# Mutating a helical minibinder against a STAS domain-containing protein

The target was a STAS domain-containing protein, with this sequence: MEIRTLFDEVPYEFALEGRLDTNTAPQLEDFVGDLYAQAVSDIVVDMKKCDFVSSAGLRVIVAMQKRASSSNGSLVFRHVQDEVMDVFQMTGFDKILTFV

The starting design was an 87-residue minibinder: NRRRRRRRIRNEIQFLIQLYEVMEFIFDNIVDLIEEIERLMERGDEDDEEELEKAIRRLRLLVEFYEELEEYADQTIDEIEDEADND

Predicted starting complex, target first:
Amino acid sequence: MEIRTLFDEVPYEFALEGRLDTNTAPQLEDFVGDLYAQAVSDIVVDMKKCDFVSSAGLRVIVAMQKRASSSNGSLVFRHVQDEVMDVFQMTGFDKILTFV
Amino acid sequence: NRRRRRRRIRNEIQFLIQLYEVMEFIFDNIVDLIEEIERLMERGDEDDEEELEKAIRRLRLLVEFYEELEEYADQTIDEIEDEADND
């Protein structure tokens, strides 16, 4: 899985490319951990090239949403593919996430 | 600062409420999927085989995510307790 920075100011925007699964969830967790350490509070995630999200991936997204809520920041997802949106909707997680 | 700490605790409680709302939704969908799987198995139609596999995959995903949310809820409660104890 590739994580590619698209915009590094406000909001901080990056793309997820590939599968967000048990093997790659730690990569995303480490990446956003560094952003939080830099006091980044407004994040946009481009998912145009992300075609799969597992429960482990969802867990990382839960942590990101909690951080946005607790820091009075924002978390927004762009270009979510139909299969991934089905996962968000099936879990009800779409009700607390923000999409554009 | 005591006011800032209490605000963080309130924010964590609100997030915990959102987690349990999602968990309730997941539980309802698990029940619905089990019923759908039972109906598909009772019919035994060859055209239903792909639907059955899809329903089973969705069931596994829901169960796994429910478990992750429970662990996250426990961690959130631990954080609230830690915030309260530092007074």

The binder laid two helices across a mostly helical site. There the target offered a hydrophobic patch made of Leu58, Val62, Val87, Met90, Thr91, Phe93 and Ile96, bordered by the positive charges of Arg59 and Lys66. Each round mutated the running best binder, and the contact partners named below belong to the target. All structures and effects on binding were computed, not measured.

## Round 1: Arg58 to His, Leu62 to Tyr, Glu71 to Ala

In the binder's second helix, Arg58 rested on Met90, Leu62 touched Met90 and Thr91, and Glu71 formed a salt bridge with Arg59. Mutating all three was predicted to destabilize the complex. No reliable pose emerged, so crowding by tyrosine and the loss of a charge pair were only possible explanations.

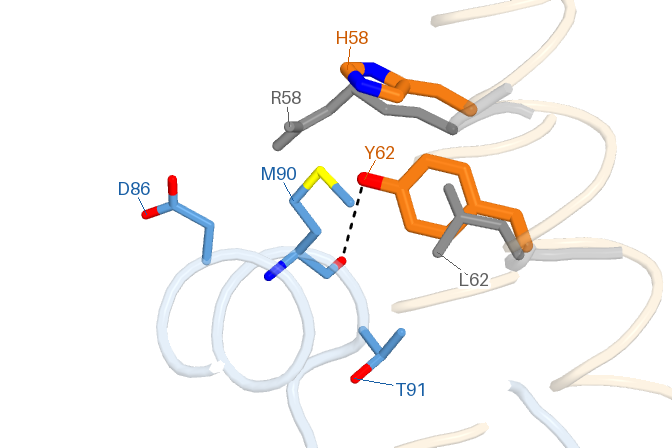
Leu62 to Tyr and Arg58 to His near target Asp86, Met90 and Thr91, with old side chains gray, new ones orange and target residues blue. In every panel, a dashed line is a polar contact in that particular model; a bond that most other predictions lack is treated as absent in the text.

## Round 2: Arg58 to Asn

Arg58, which lay against Met90, became asparagine. Predicted stability was about the same, and the mutation was not kept. Asn58 still reached Met90, although binder Leu61 lost Ser55. The position apparently did not need a positive charge.

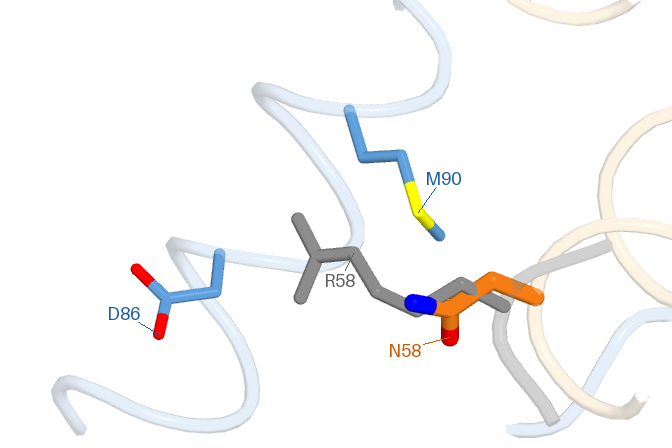
Arg58 to Asn beside target Asp86 and Met90.

## Round 3: Arg58 to Ala

The same neighbor of Met90 next became alanine. This was predicted to destabilize the complex greatly, and the binder could not be placed with confidence. Perhaps a methyl group was too small to cover Met90 as arginine and asparagine had.

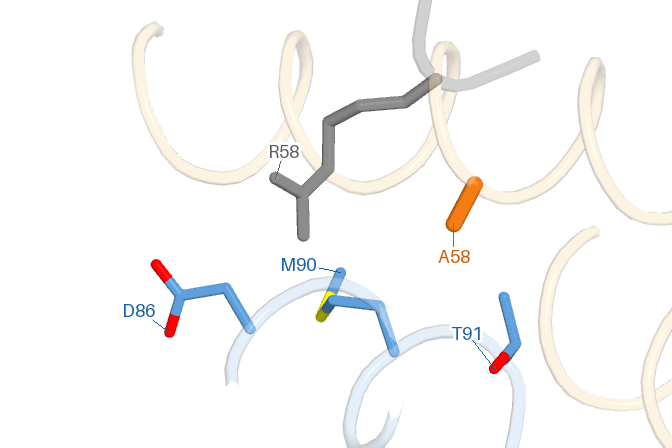
Arg58 to Ala with target Asp86, Met90 and Thr91.

## Round 4: Leu69 to Val

Leu69, in the second helix, packed against Val62. With valine there, the complex was predicted to be less stable. Val69 made no lasting contact, which suggested that leucine's extra length was needed to reach the patch.

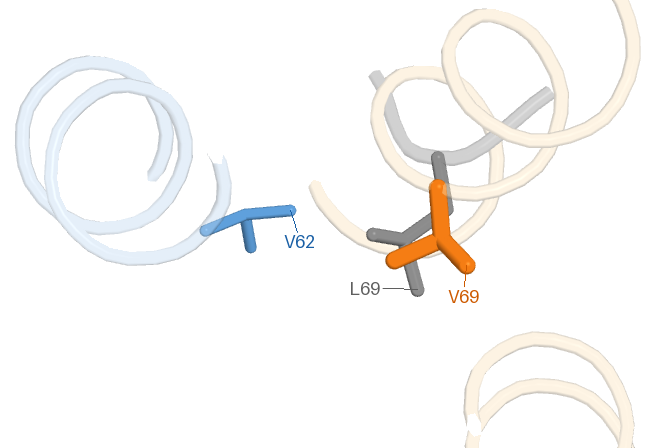
Leu69 to Val opposite target Val62.

## Round 5: Asn29 to Leu

In the first helix, Asn29 formed a hydrogen bond to the backbone of Met90. Its mutation to leucine was predicted to be strongly destabilizing. There was no dependable pose to inspect, but a leucine side chain cannot make that bond, a likely reason for the loss.

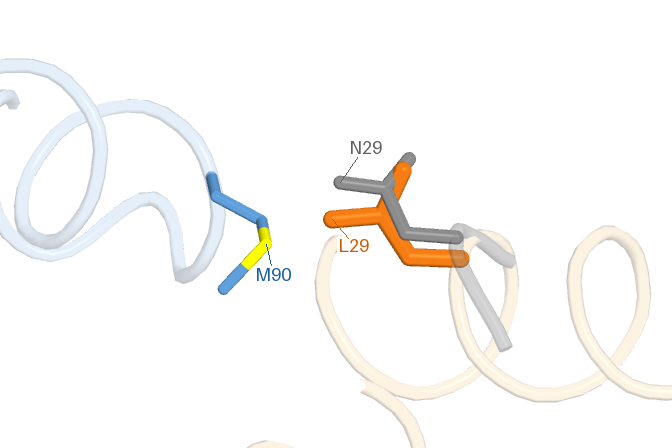
Asn29 to Leu next to target Met90.

## Round 6: Glu68 to Asp, Leu69 to Trp

Glu68 lay along Arg59 in a salt bridge, while Leu69 touched Val62. Together, their mutations were predicted to destabilize the complex severely, and the binding arrangement became uncertain. Tryptophan may have been too bulky, though its effect was not isolated.

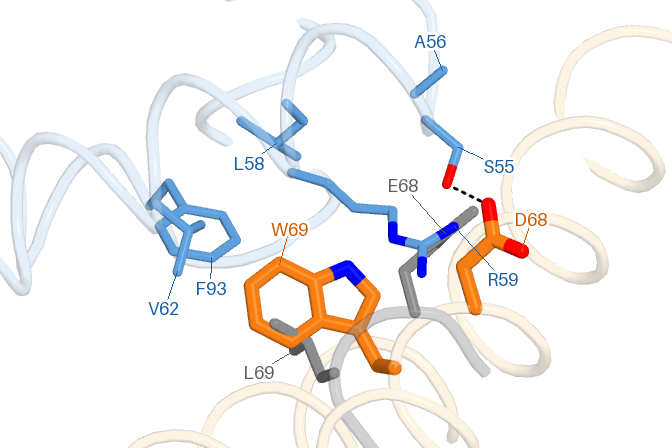
Glu68 to Asp and Leu69 to Trp among target Leu58, Arg59, Val62 and Phe93.

## Round 7: Phe65 to Thr

Phe65 projected from the second helix onto Leu58, Val62, Thr91 and Phe93. Threonine in its place was predicted to stabilize the complex greatly, and this design became the running best.

Thr65 touched only Leu58 and Thr91, but binder Val22 and Leu69 both gained contact with Phe93. Meanwhile, binder Leu61 and Glu64 let go of Ser55. The large ring may have propped the surfaces apart, so that a smaller residue let its neighbors settle onto the patch.

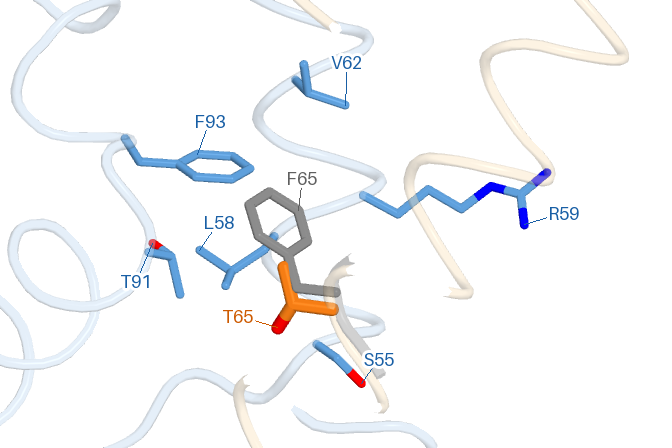
Phe65 to Thr facing target Leu58, Val62, Thr91 and Phe93.

## Round 8: Glu68 to Leu

Glu68 now touched Ser55 as well as pairing with Arg59. Leucine here was predicted to destabilize the complex. It touched both residues but could not form the salt bridge, and nearby packing shifted, with binder Val22 leaving Phe93. Although binder Glu64 regained its hydrogen bond to Ser55, the missing charge probably mattered more.

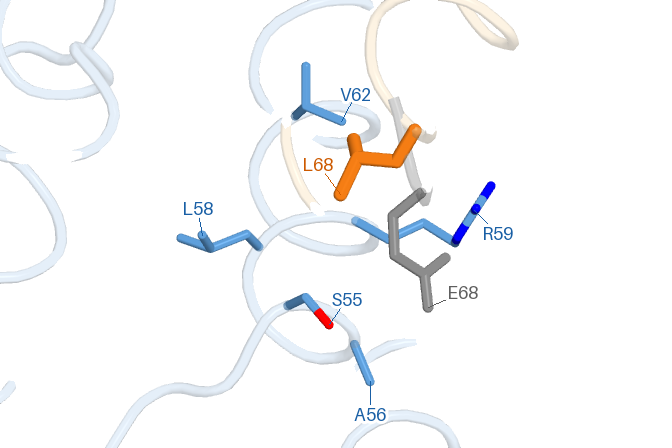
Glu68 to Leu near target Ser55 and Arg59.

## Round 9: Arg58 to Asn, Glu79 to Asp

Arg58 contacted Met90, and Glu79, farther along the second helix, paired with Lys66. Shortening both left predicted stability essentially unchanged, and the running best stood. Asn58 held Met90, while Asp79 lost the salt bridge and binder Gln18 lost Ile96. That bridge therefore seemed dispensable in this setting.

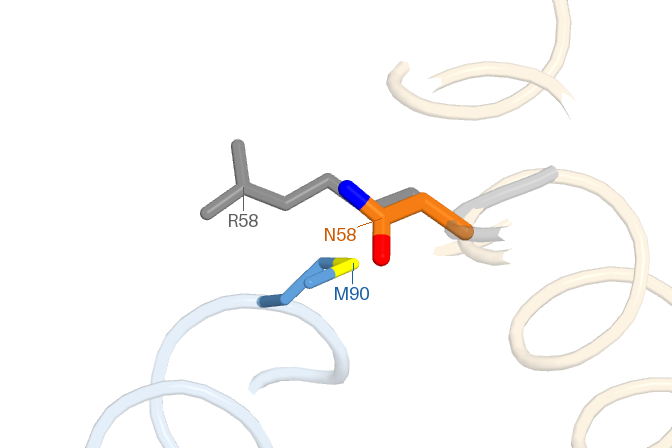
Arg58 to Asn alongside target Met90.

## Round 10: Gln18 to Tyr, Glu71 to Arg

Gln18, in the first helix, leaned on Ile96, and Glu71 paired with Arg59. The double mutation was predicted to destabilize the complex. Tyr18 kept Ile96, but Arg71 put a positive charge close to Arg59, and binder Tyr72 lost Lys66. Repulsion was a plausible cause, though the new tyrosine could also have contributed.

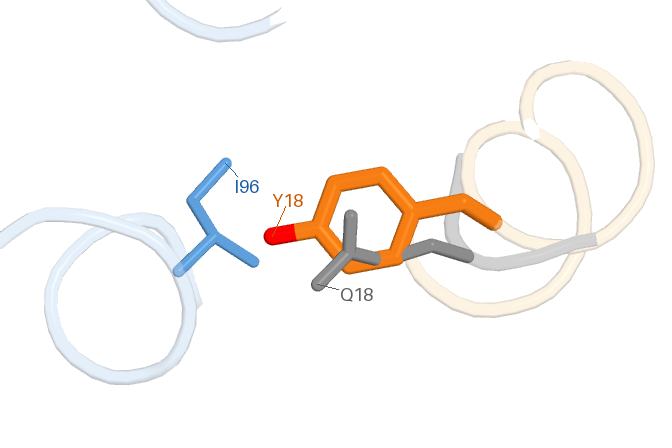
Gln18 to Tyr beside target Ile96.

## Round 11: Gln18 to Asp, Thr65 to Ile

Gln18 sat against Ile96, and Thr65 against Leu58 and Thr91. A large destabilization was predicted when both were mutated. Asp18 only grazed Ile96, whereas Ile65 kept both partners and added Ser55. A charge beside a hydrophobic residue, or extra bulk at position 65, might have been responsible.

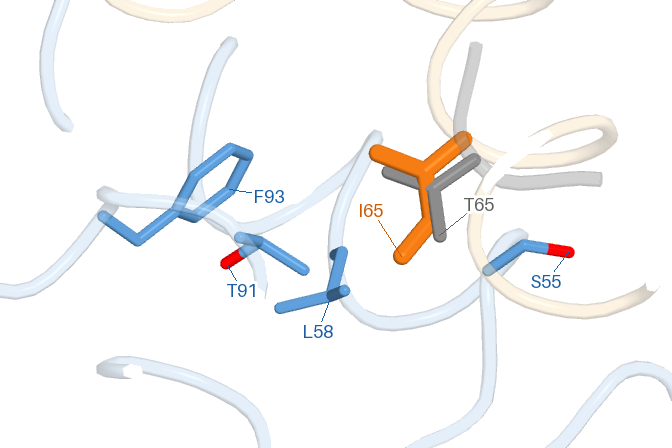
Thr65 to Ile among target Ser55, Leu58, Thr91 and Phe93.

## Round 12: Glu12 to Asp, Gln18 to Asn

Along the first helix, Glu12 brushed Lys66 and Gln18 touched Ile96. Their shorter counterparts were predicted to leave the complex about as stable as before, and were not retained. Asp12 formed a salt bridge with Lys66 and binder Leu61 regained Ser55, but Asn18 fell away from Ile96. Gains and losses may have cancelled.

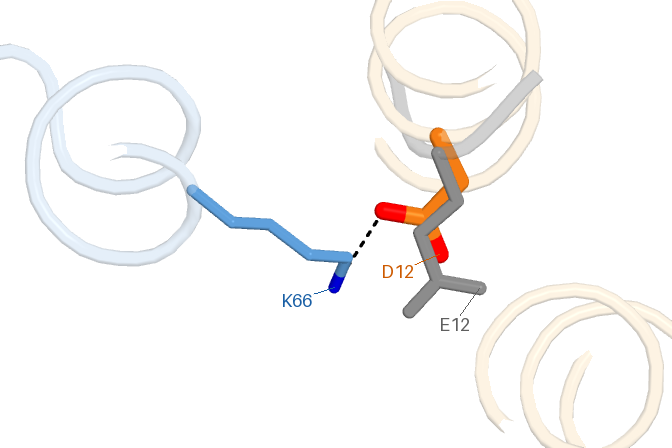
Glu12 to Asp near target Lys66.

## Round 13: Arg60 to Gln

Arg60, in the second helix, had no consistent partner on the target. Glutamine was predicted to be roughly neutral and was not adopted. It found no partner either, as expected for a position outside the interface.

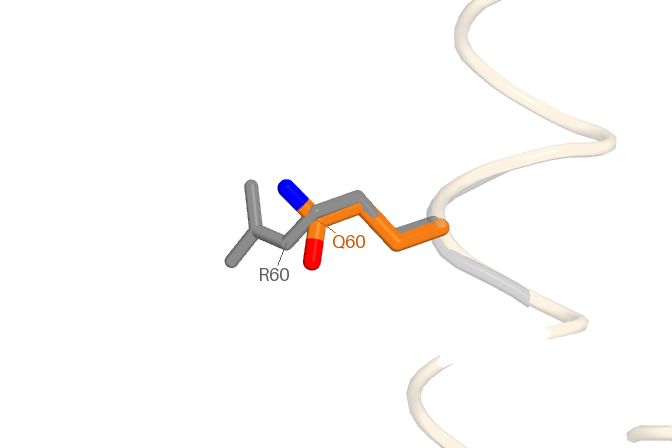
Arg60 to Gln, with no target residue close enough to draw.

## Round 14: Arg58 to Asn, Glu68 to Asp, Tyr72 to Ala

Arg58 touched Met90, Glu68 met Ser55 and Arg59, and Tyr72 covered Val62, Ala63 and Lys66. This combination was predicted to stabilize the complex, and all three mutations joined Thr65 in the running best.

Asn58 kept Met90, Asp68 kept the salt bridge to Arg59, and Ala72 scarcely reached Lys66. Binder Phe15 traded Val62 for Gln65 and Ser69, and binder Glu12 gained Ser70, while binder Val22 and Thr65 lost Phe93 and Leu58, respectively. Removing the ring may have let the first helix shift, but no single mutation could be credited.

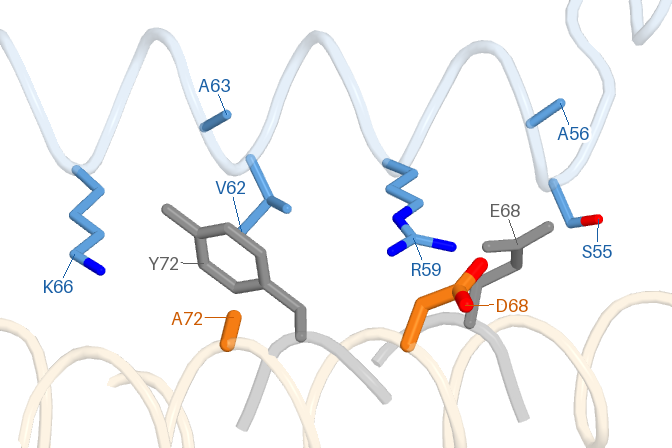
Glu68 to Asp and Tyr72 to Ala facing target Arg59, Val62, Ala63 and Lys66.

## Round 15: Glu12 to Asp, Asn58 to Met, Glu79 to Gln

Glu12 rested on Ser70, Asn58 touched Met90, and Glu79 paired with Lys66. Changing them was predicted to destabilize the complex sharply. Asp12 hydrogen-bonded to Ser70, Met58 stayed on Met90, and Gln79 replaced the salt bridge with a hydrogen bond. Despite some gains elsewhere, binder Leu61 and Thr65 both lost Thr91, so looser central packing may have been the cost.

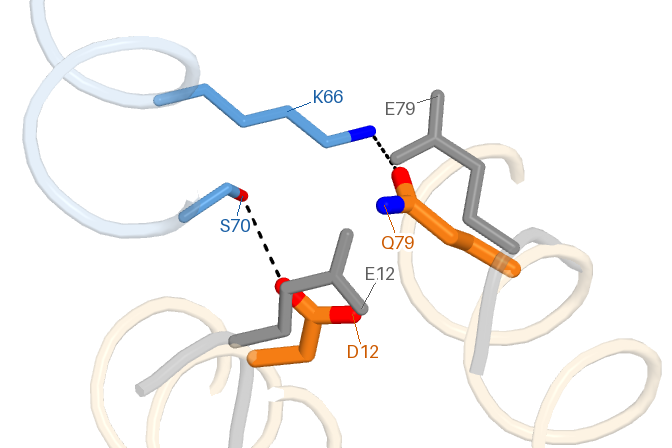
Glu79 to Gln and Glu12 to Asp with target Lys66 and Ser70.

## Round 16: Leu61 to Met, Thr65 to Tyr, Gln75 to Met

In the second helix, Leu61 contacted Ser55, Val87 and Thr91, Thr65 met Thr91 and Phe93, and Gln75 skimmed Lys66. The triple mutant was predicted to form a far less stable complex, with no trustworthy pose. A ring at position 65 may have restored the crowding suspected for phenylalanine, although the methionines could not be ruled out.

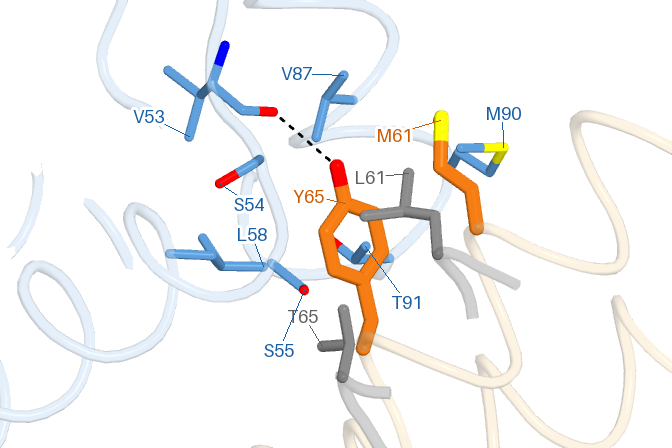
Thr65 to Tyr and Leu61 to Met near target Ser55, Leu58, Val87, Met90 and Thr91.

## Round 17: Arg8 to Met, Leu62 to Ile

Arg8, early in the first helix, lay on Ser70, while Leu62 spanned Met90 and Thr91. These mutations were predicted to destabilize the complex heavily. Met8 hardly reached Ser70, and Ile62 kept only Met90. Isoleucine branches closer to the backbone and may have fitted poorly against Thr91, but either loss could have mattered.

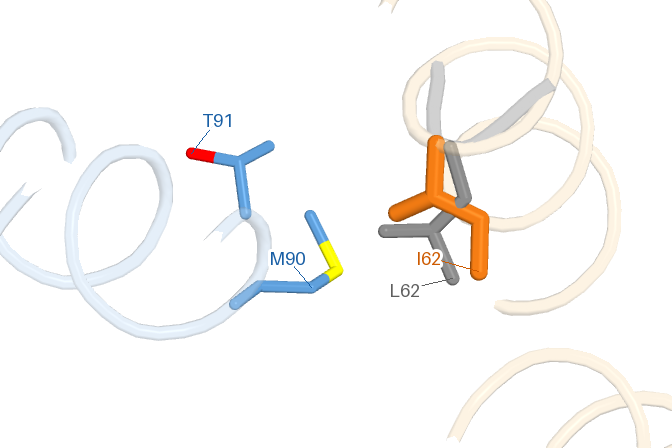
Leu62 to Ile beside target Met90 and Thr91.

## Round 18: Arg8 to Tyr, Glu12 to Leu

Arg8 and Glu12, a helical turn apart, both touched Ser70. Replacing them was predicted to stabilize the complex, giving a new running best. Tyr8 and Leu12 stayed on Ser70. Between them, binder Asn11 now packed against Ser70 and hydrogen-bonded to its backbone and to Asn72. The uncharged pair may have seated this end of the helix more closely.

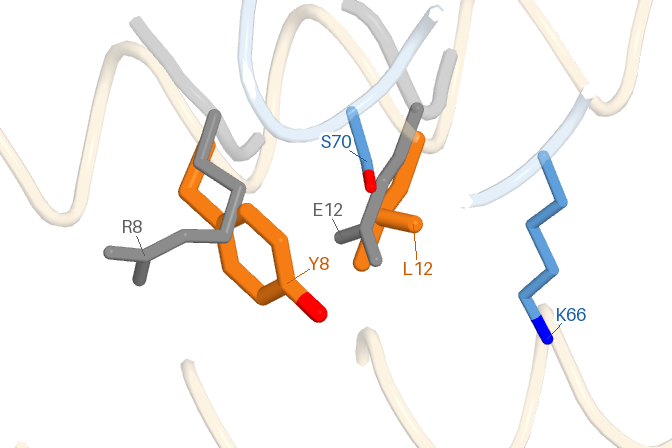
Glu12 to Leu and Arg8 to Tyr near target Lys66 and Ser70.

## The overall best design

The design from round 18 was the overall best, with a confidently modelled interface and a complex predicted to be far more stable than the starting one. It carried Arg8 to Tyr, Glu12 to Leu, Arg58 to Asn, Phe65 to Thr, Glu68 to Asp and Tyr72 to Ala.

Its sequence was: NRRRRRRYIRNLIQFLIQLYEVMEFIFDNIVDLIEEIERLMERGDEDDEEELEKAIRNLRLLVETYEDLEEAADQTIDEIEDEADND

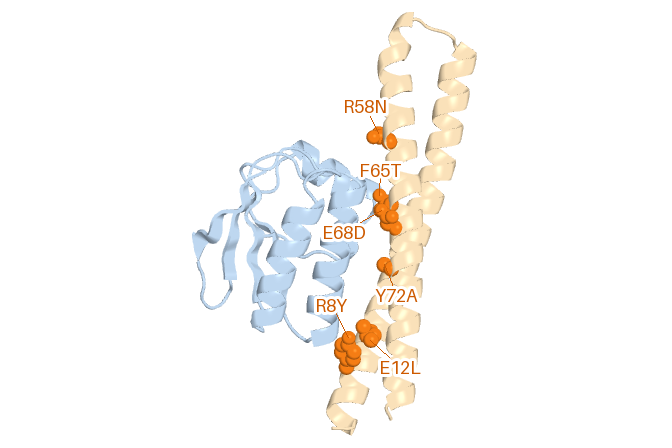
The whole final complex, with the target pale blue, the binder pale orange and the side chains that differ from the start as orange spheres.

## What this target wants from a binder

The predictions favored covering the target's hydrophobic patch with binder Val22, Phe25, Ile26 and leucines at 61, 62 and 69, around a small threonine at 65. That threonine gave the clearest single gain. At the edges, they favored binder Asn29 for its bond to the target's Met90 backbone, asparagine or arginine at 58, and acidic residues at 68 and probably 71, facing target Arg59. Binder Tyr8 and Leu12 were favored as a pair near target Ser70, and Ala72 was tested only in combination.

On the binder, the predictions argued against shortening Leu69, trimming position 58 to alanine, or putting leucine at 29 or 68. They also disfavored an aromatic ring at 65 and, less certainly because other mutations came along, tryptophan at 69, replacements for Leu62 and a positive charge beside target Arg59.